# Reshaping a minibinder against a RiboL-PSP-HEPN domain

The starting design was a helical minibinder of 94 residues. Its target was a RiboL-PSP-HEPN domain-containing protein from Gammaproteobacteria, possibly represented here by a single domain.

Target sequence: MPSKVAFSNDHSNLEDIEEYYFDSELALQQYFLSSEVPAKFIGCSLSMLQEELKDRTESLDRMCSLEILATLEARFRVDYLVRCQKKKRDVFSKKLRAIYRKKENQASLVDDIISTWRREHPEHKARLDSFQGALDYRNWLAHGRYWQPKKMPHLSRYDYLFLYSLADDILGNIELLES

Starting design: SNNFNLTPEERADKIETLELIKKRLKKRASKKDFERIEDALRQAREFLERGGITNEEVDAIVDAAELPEKIAQFIKGAARRRGLGVDEEVALSN

Folding the sequences together gives this model.
Amino acid sequence: MPSKVAFSNDHSNLEDIEEYYFDSELALQQYFLSSEVPAKFIGCSLSMLQEELKDRTESLDRMCSLEILATLEARFRVDYLVRCQKKKRDVFSKKLRAIYRKKENQASLVDDIISTWRREHPEHKARLDSFQGALDYRNWLAHGRYWQPKKMPHLSRYDYLFLYSLADDILGNIELLES
Amino acid sequence: SNNFNLTPEERADKIETLELIKKRLKKRASKKDFERIEDALRQAREFLERGGITNEEVDAIVDAAELPEKIAQFIKGAARRRGLGVDEEVALSN
């Protein structure tokens, strides 16, 4: 597996991922479907080339999807730490600090951080529920996709197109502190 | 056309795909190109509301919009990956 570039902790990470995905998808199309067939695939039918392109596009999708989810997780964890360590005085931050007194950096993203966001900010419930579903998808991806997920009948919906839109919505509507 | 057999849930999922494409391209396309994208996606939605859309119809709608090649290829690719359209042979056999 090619190694992934480590993402910075700044706010342009989503846009960096999108630029990489957009350019890479188009480069794959040019590589397989231009007038010059790659030497590796000389003699392959058009159908075989299209199938290889499809496989590589799906791999690109999964890798970039994982990067989106990692970016979102990092943003929520930084927000949690900022509110806890800088002792923000609002009621929401105080509730996160109660968790921090017990668990510090070991708080669960889903059970502690997102759960508190969902409870204290019901206006964000739908986007937070979608993010939790996407995290279940990440677990499926991370374990090598070795089982058939009956609990995630909408697995095809957690592709890059959906996850980019979800991340853009979350980052645009939830005020996550940065430092 | 008439042979799609889409459930209401399947149709809603395909309509959601159109909205996801629109949202992603809103920040990447010029204002002029985005208006053409919106019109193309509206046409595709009309096909879905009338029963469904084929991959060939998606391609024709996108080609008629006269978009930059990279944007046109993105829309066609996203549509196929998400199953927005079906192949004409499948639609006719239903």
């Amino acid at each position: 597996m090619p190694s992934k570039v480590a993402f910075s902790n700044d706010h342009s990470n989503l846009e960096d991922i999108e630029e990489y995905y957009f350019d890479s998808e188009l480069a794959l199309q040019q590589y397989f479907l231009s007038s010059e067939v790659p030497a590796k695939f000389i003699g392959c039918s058009l159908s075989m080339l299209q199938e290889e392109l499809k496989d590589r596009t799906e791999s690109l999708d999964r890798m970039c999807s994982l990067e989106i989810l990692a970016t979102l997780e990092a943003r929520f964890r930084v927000d949690y730490l900022v509110r806890c360590q800088k002792k923000k005085r609002d009621v929401f931050s105080k509730k996160l600090r109660a968790i921090y007194r017990k668990k510090e950096n070991q708080a669960s993203l889903v059970d502690d951080i997102i759960s508190t966001w969902r409870r204290e900010h019901p206006e964000h419930k739908a986007r937070l529920d979608s993010f939790q579903g996407a995290l279940d998808y990440r677990n499926w991806l991370a374990h090598g996709r070795y089982w058939q997920p009956k609990k995630m009948p909408h697995l095809s919906r957690y592709d890059y197109l959906f996850l980019y839109s979800l991340a853009d919505d979350i980052l645009g509507n939830i005020e996550l502190l940065e430092s | 056309s008439n042979n799609f057999n889409l459930t209401p849930e399947e149709r809603a999922d395909k309509i959601e795909t159109l909205e996801l494409i629109k949202k992603r391209l809103k920040k990447r396309a010029s204002k002029k190109d985005f208006e053409r994208i919106e019109d193309a996606l509206r046409q595709a939605r009309e096909f879905l509301e009338r029963g469904g859309i084929t991959n060939e119809e998606v391609d024709a709608i996108v080609d008629a919009a006269e978009l930059p090649e990279k944007i046109a290829q993105f829309i066609k690719g996203a549509a196929r990956r998400r199953g927005l359209g079906v192949d004409e042979e499948v639609a006719l056999s239903n």

Every structure and outcome described here was predicted by a model, not measured in an experiment.

The binder rested helices 1 and 4 against a mostly helical surface where acidic and hydrophobic side chains mingled. From helix 1, Leu20 lay on the target's Leu161 and Phe162, while Arg24, Lys27 and Arg28 formed salt bridges with target Glu18, Asp168 and Glu19, respectively. Binder Asp13 and Glu16 paired with target Arg157. From helix 4, Lys70 leaned on target Leu26, and Arg81 and Arg82 reached target Glu25 and Asp159.

Each variant was made by mutating the running best binder, initially this design.

## 1. K70G

This mutation removed the Lys70 side chain that leaned on target Leu26. Predicted binding was about the same, and the starting design stayed. Gly70 only grazed target Phe22 and Leu26, which suggests that the lysine's contact had contributed little.

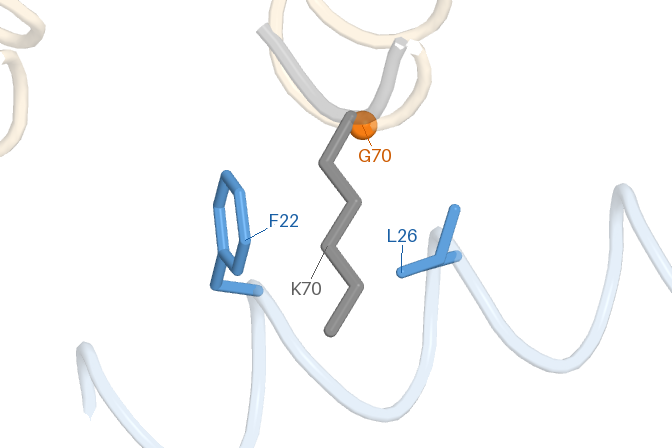
K70G beside target Phe22 and Leu26, with the old side chain in gray, the new residue in orange and target residues in blue. The close-ups each come from a single predicted structure, whose polar contacts are dashed; the text goes by what most predictions agree on, which may be fewer bonds.

## 2. I21D

Ile21, on helix 1, had just brushed target Leu161 before becoming aspartate. The modelled interaction got weaker, and the variant was dropped. No reliable pose emerged, perhaps because a charge was costly so close to a hydrophobic patch.

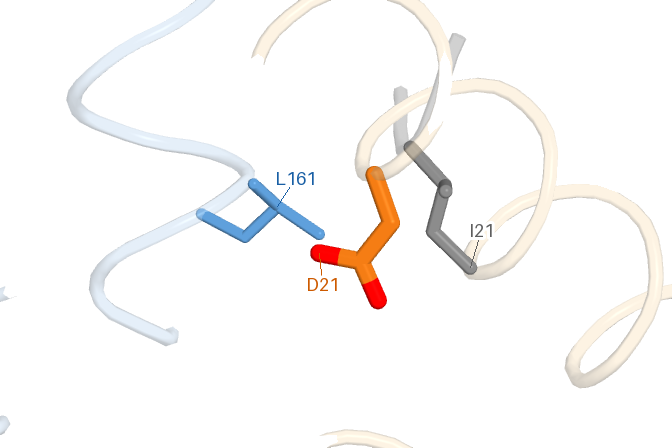
I21D near target Leu161.

## 3. G77L

Leucine replaced Gly77, a helix 4 residue with no consistent target contact. Predicted binding was stronger, making this the running best. Leu77 settled against target Glu25 and Gln29, and binder Arg81 gained a hydrogen bond to target Tyr21. Leucine probably filled unused space, and it also favors helices more than glycine does.

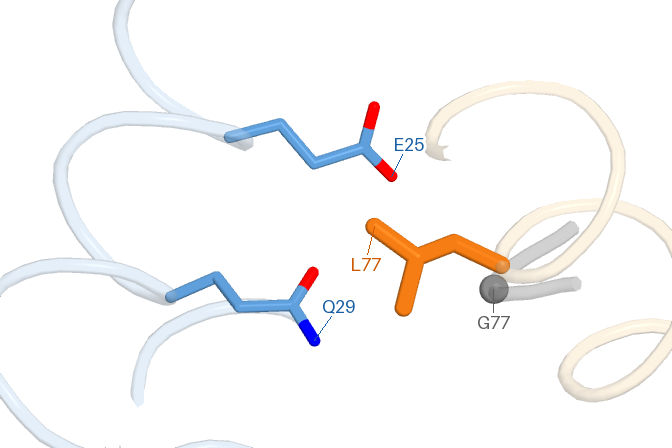
G77L with target Glu25 and Gln29.

## 4. R28Y

Arg28, now pairing with target Glu18 and Glu19 and lying against Phe22, was changed to tyrosine. The modelled interaction got much weaker, so arginine stayed. The variant could not be placed with confidence. A neutral ring cannot form salt bridges, which likely mattered beside these glutamates.

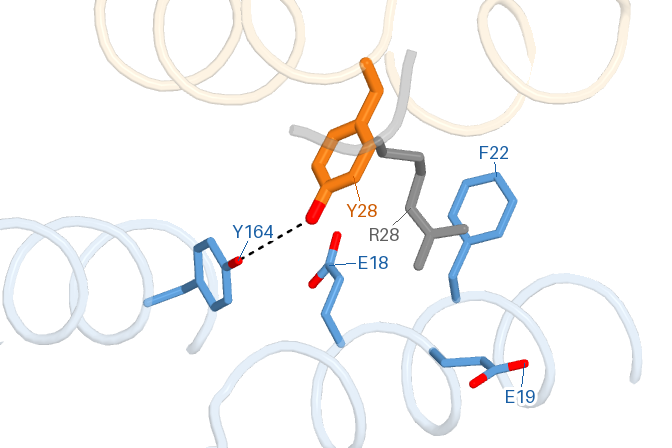
R28Y among target Glu18, Glu19, Phe22 and Tyr164.

## 5. I21L, R24I and E66N

Arg24 had bridged to target Glu18 and pressed against Tyr21, Tyr160, Leu161 and Tyr164. Binder Ile21 had skimmed target Leu161, and Glu66 sat in a binder loop with no regular partner. Predicted binding hardly moved, and none of the mutations was kept.

Ile24 touched target Glu18, Leu161 and Tyr164, while the other mutated positions behaved as before. Arginine's salt bridge looked dispensable, though new contacts, including a hydrogen bond from binder Lys23 to target Ser165, may have compensated.

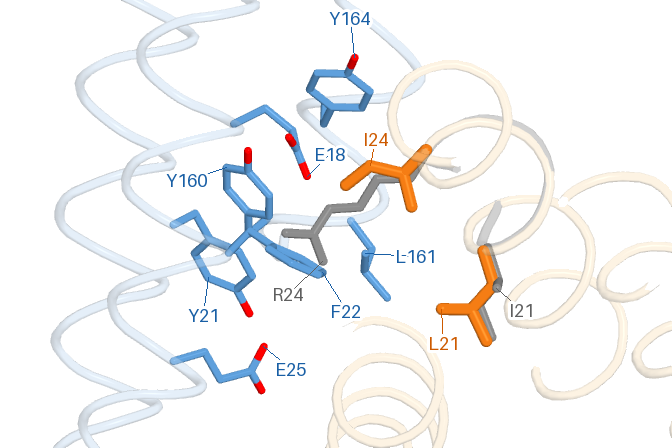
R24I and I21L facing target residues including Glu18, Leu161 and Tyr164.

## 6. L20K, I21V and K27M

Before these helix 1 mutations, Leu20 covered target Leu161 and Phe162, Ile21 lay at that patch's edge, and Lys27 paired with target Asp168. Predicted binding was far weaker, and the set was discarded. There was no dependable pose. Charging a hydrophobic contact and removing a salt bridge were both plausible causes, but their effects could not be separated.

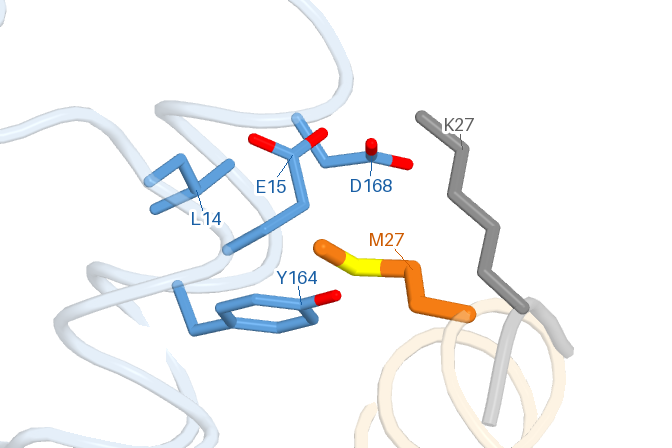
K27M, with the variant laid onto the earlier design's pose, near target Leu14, Glu15, Tyr164 and Asp168.

## 7. R82Y

Tyrosine replaced Arg82, which had paired with target Asp159 and rested on Leu161. The result was a much weaker modelled interaction, and Arg82 was retained. The binder's placement became uncertain, possibly because this end of helix 4 depended on the charge pair.

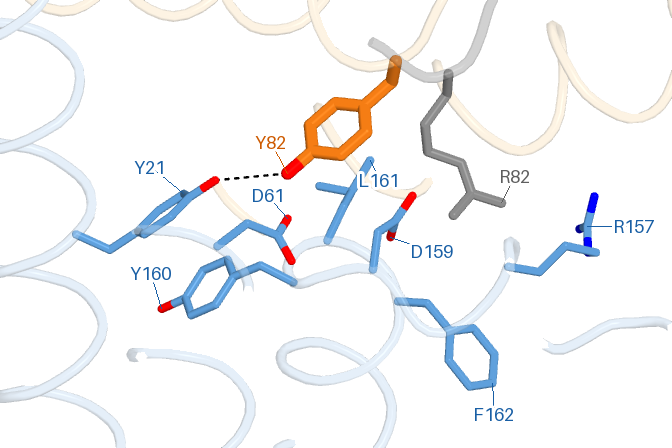
R82Y with nearby target residues including Arg157, Asp159 and Leu161.

## 8. R81M

Arg81, swapped here for methionine, had a salt bridge to target Glu25, a hydrogen bond to Tyr21 and contact with Thr57. Predicted binding held level, leaving the running best in place. Met81 lay against target Thr57 and Glu58, while binder Phe74 reached target Glu25 and binder Leu77 reached target Thr57. The added packing may have offset the lost polar bonds.

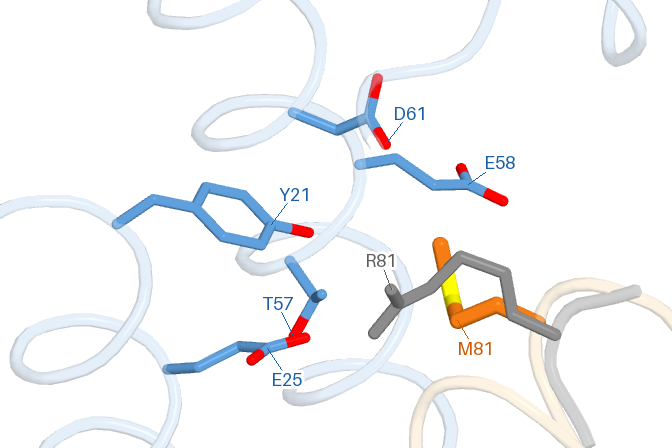
R81M beside target Tyr21, Glu25, Thr57, Glu58 and Asp61.

## 9. R24F, L77K and G85K

Arg24 had spanned the target surface from Glu18 to Tyr164, Leu77 had met target Glu25 and Gln29, and the loop residue Gly85 had no stable contact. With all three mutated, the modelled interaction got far weaker, and the variant was set aside. No trustworthy pose was available to explain why. A rigid ring at position 24 might have crowded the interface, but either lysine could have contributed.

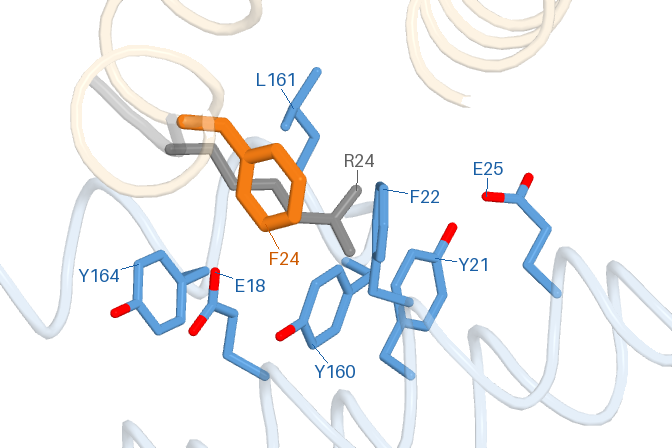
R24F amid target residues including Glu18, Tyr21, Tyr160 and Tyr164.

## 10. R24A

Arg24 was cut back to alanine, removing the side chain that bridged to target Glu18 and touched Tyr21, Tyr160, Leu161 and Tyr164. Predicted binding was much stronger, and this became the running best.

Ala24 made only glancing contact with target Glu18, Leu161 and Tyr164, but binder Phe74 now nestled against target Tyr21 and Leu161. For all its contacts, the arginine had probably obstructed a better fit by its neighbor.

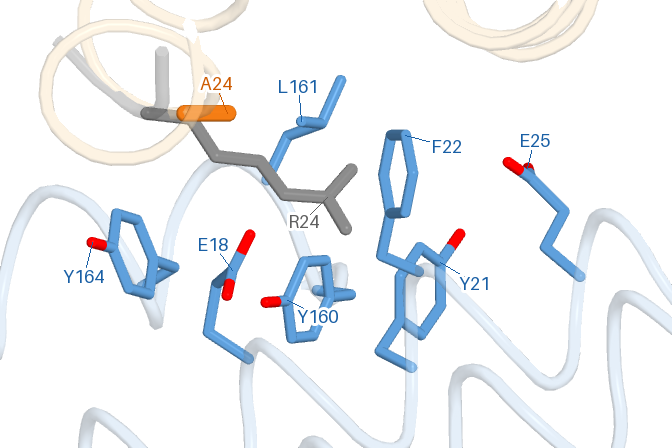
R24A opposite target residues including Glu18, Tyr21, Leu161 and Tyr164.

## 11. A24M

Methionine replaced Ala24, which had scarcely reached target Glu18, Leu161 and Tyr164. The modelled interaction weakened sharply, so alanine remained. Met24 made fuller contact with those residues and with target Tyr160. That extra contact brought no reward, consistent with a site that needed a small side chain.

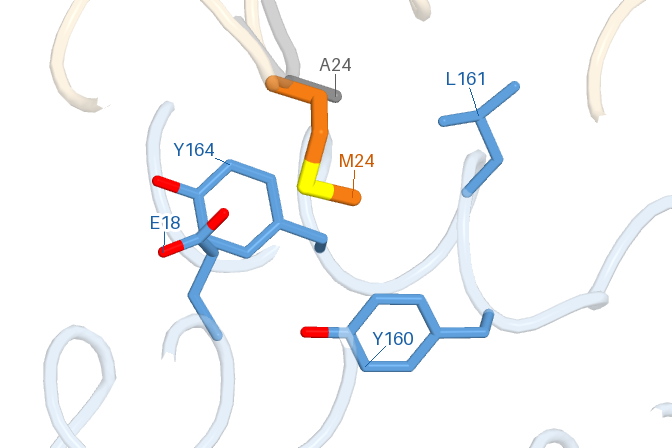
A24M with target Glu18, Tyr160, Leu161 and Tyr164.

## 12. L20H

Leu20, seated on target Leu161 and Phe162, became histidine. Much weaker predicted binding ruled the variant out. His20 kept both partners and added a hydrogen bond to target Ser165, so the contacts alone did not explain the loss. Partly burying a polar ring may have cost more than that bond returned.

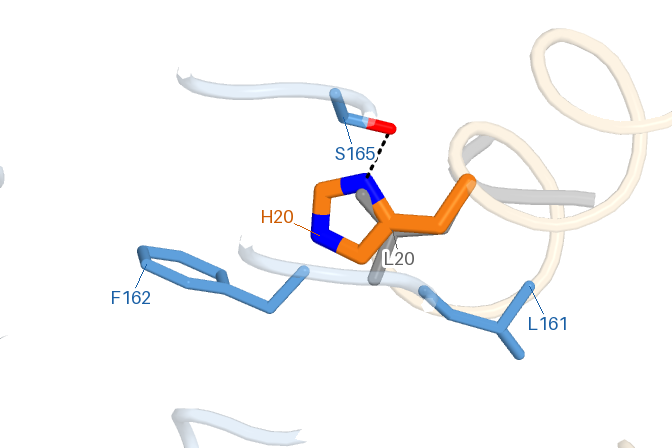
L20H against target Leu161, Phe162 and Ser165.

## 13. E66N

Glu66, still without a lasting target contact, was now changed to asparagine alone. The modelled interaction was essentially unchanged, and the mutation was not carried forward. Asn66 found no partner either, suggesting that this loop's charge mattered little.

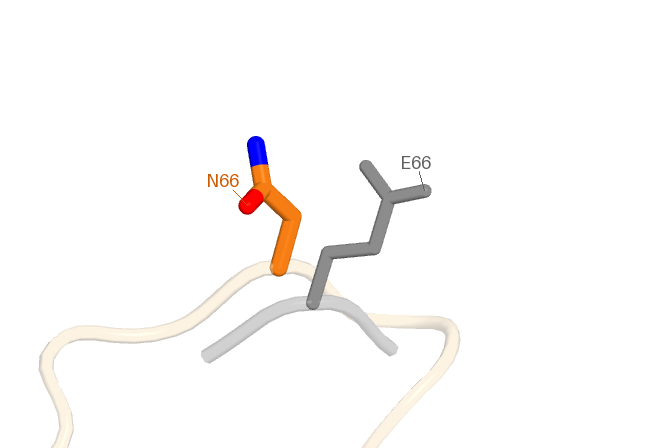
E66N, with no target residue close enough to be drawn.

## 14. L20F

Phenylalanine took the place of Leu20 over target Leu161 and Phe162. Predicted binding fell steeply, and leucine was kept. No convincing pose was found. Since phenylalanine is also hydrophobic, this result and L20H together pointed to a need for leucine's size and shape.

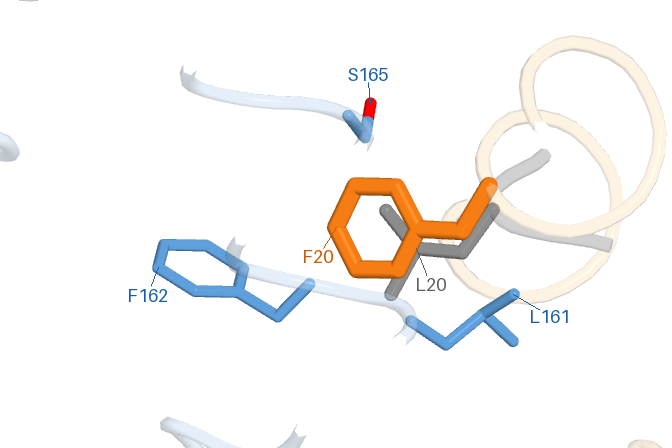
L20F near target Leu161, Phe162 and Ser165.

## 15. A24M, Q73F and F74Y

Ala24 had lightly touched target Glu18, Leu161 and Tyr164, Gln73 had grazed target Leu26 and Gln29, and Phe74 had sat against target Tyr21, Phe22 and Leu161. The combination made the modelled interaction far weaker and was rejected.

Phe73 spread across target Glu25, Leu26 and Gln29, Met24 met target Leu161 and Tyr164, and Tyr74 retained only target Phe22. A24M had been very damaging alone, so the aromatic mutations could not be judged separately.

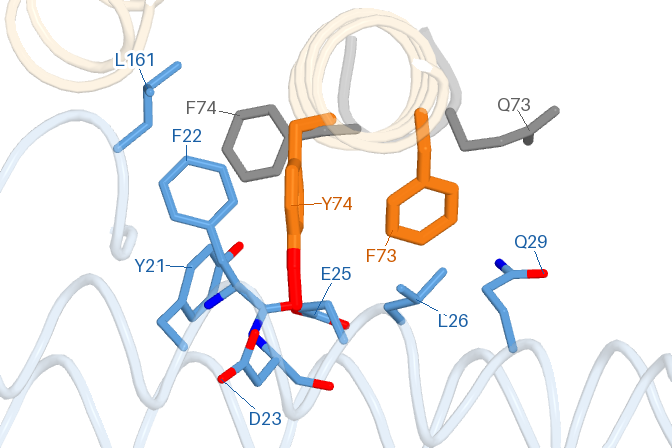
F74Y and Q73F with target residues including Tyr21, Phe22, Leu26 and Gln29.

## 16. F74I

Isoleucine replaced the Phe74 ring that lay against target Tyr21, Phe22 and Leu161. Predicted binding was much weaker, and the running best stood. Of those partners, Ile74 held only Phe22. The shorter, branched side chain apparently could not span the patch as a flat ring had.

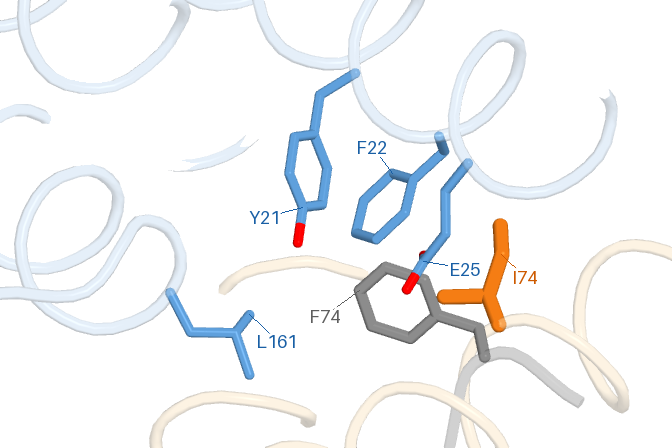
F74I beside target Tyr21, Phe22, Glu25 and Leu161.

## 17. F47A, F74H and E88A

Phe74, still on target Tyr21, Phe22 and Leu161, became histidine. Alanine replaced Phe47 in helix 2 and Glu88 in helix 5, neither of which steadily touched the target. The modelled interaction got stronger, and all three mutations entered the running best.

His74 lay against target Tyr21, Phe22 and Tyr160 and hydrogen-bonded to Glu25, while binder Lys70 gained a salt bridge to target Asp23. Histidine may have suited the site by combining a ring with a polar group. The alanines made no regular target contact but could have altered the fold, so no single mutation earned the credit.

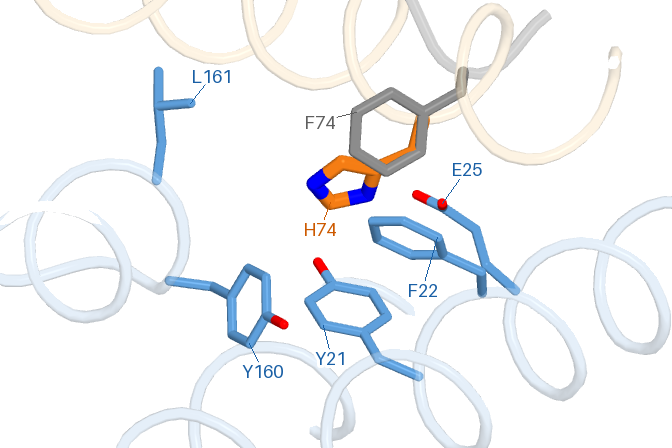
F74H among target Tyr21, Phe22, Glu25, Tyr160 and Leu161.

## 18. N55D

Asn55, in helix 3 and without a persistent target contact, became aspartate. Predicted binding was weaker, so asparagine stayed. Asp55 did not engage the target either, yet binder Ile71 lost contact with target Phe22, and binder His74 with target Tyr160. Any cause was presumably indirect, perhaps added negative charge on a binder facing an acidic site.

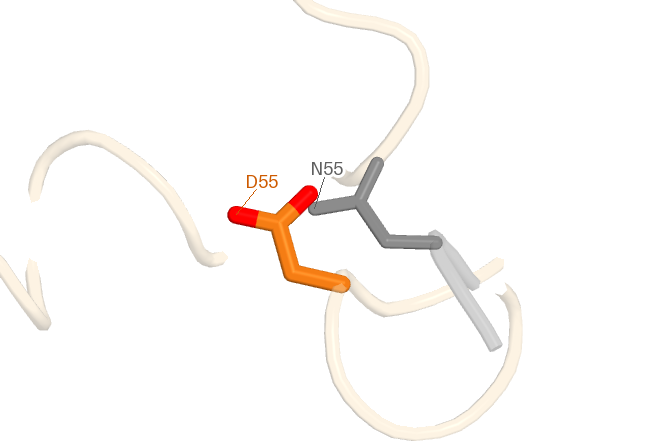
N55D, with no target residue near enough to show.

## What this target wants from a binder

The best design overall was variant 17, carrying R24A, F47A, F74H, G77L and E88A. Its predicted binding was far stronger than the starting design's, and its interface was modelled with confidence.

Final design: SNNFNLTPEERADKIETLELIKKALKKRASKKDFERIEDALRQAREALERGGITNEEVDAIVDAAELPEKIAQHIKLAARRRGLGVDAEVALSN

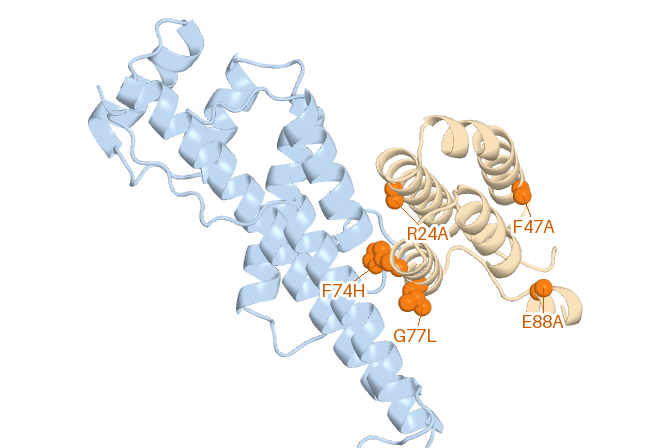
The final complex, with the target in pale blue, the binder in pale orange and side chains that differ from the start as orange spheres.

The predictions favored close packing from helices 1 and 4. That meant leucine at binder position 20 over target Leu161 and Phe162, a small alanine at 24, and leucine at 77 against target Glu25. Position 74 did best with a ring against target Tyr21 and Phe22, either phenylalanine or, in the final combination, histidine.

Around this center, they favored positive side chains facing the target's acids. Binder Arg28 and Arg82, finally paired with target Glu18 and Asp159, both tolerated tyrosine poorly. Binder Lys27 paired with target Asp168 but was never tested alone, while Lys70 and Arg81 were replaceable when tried.

The changes to avoid, according to the predictions, were bulk at position 24, rings at 20, isoleucine at 74 and aspartate at 21 or 55. More contacts did not reliably mean stronger predicted binding, and the largest gain came from shortening a side chain.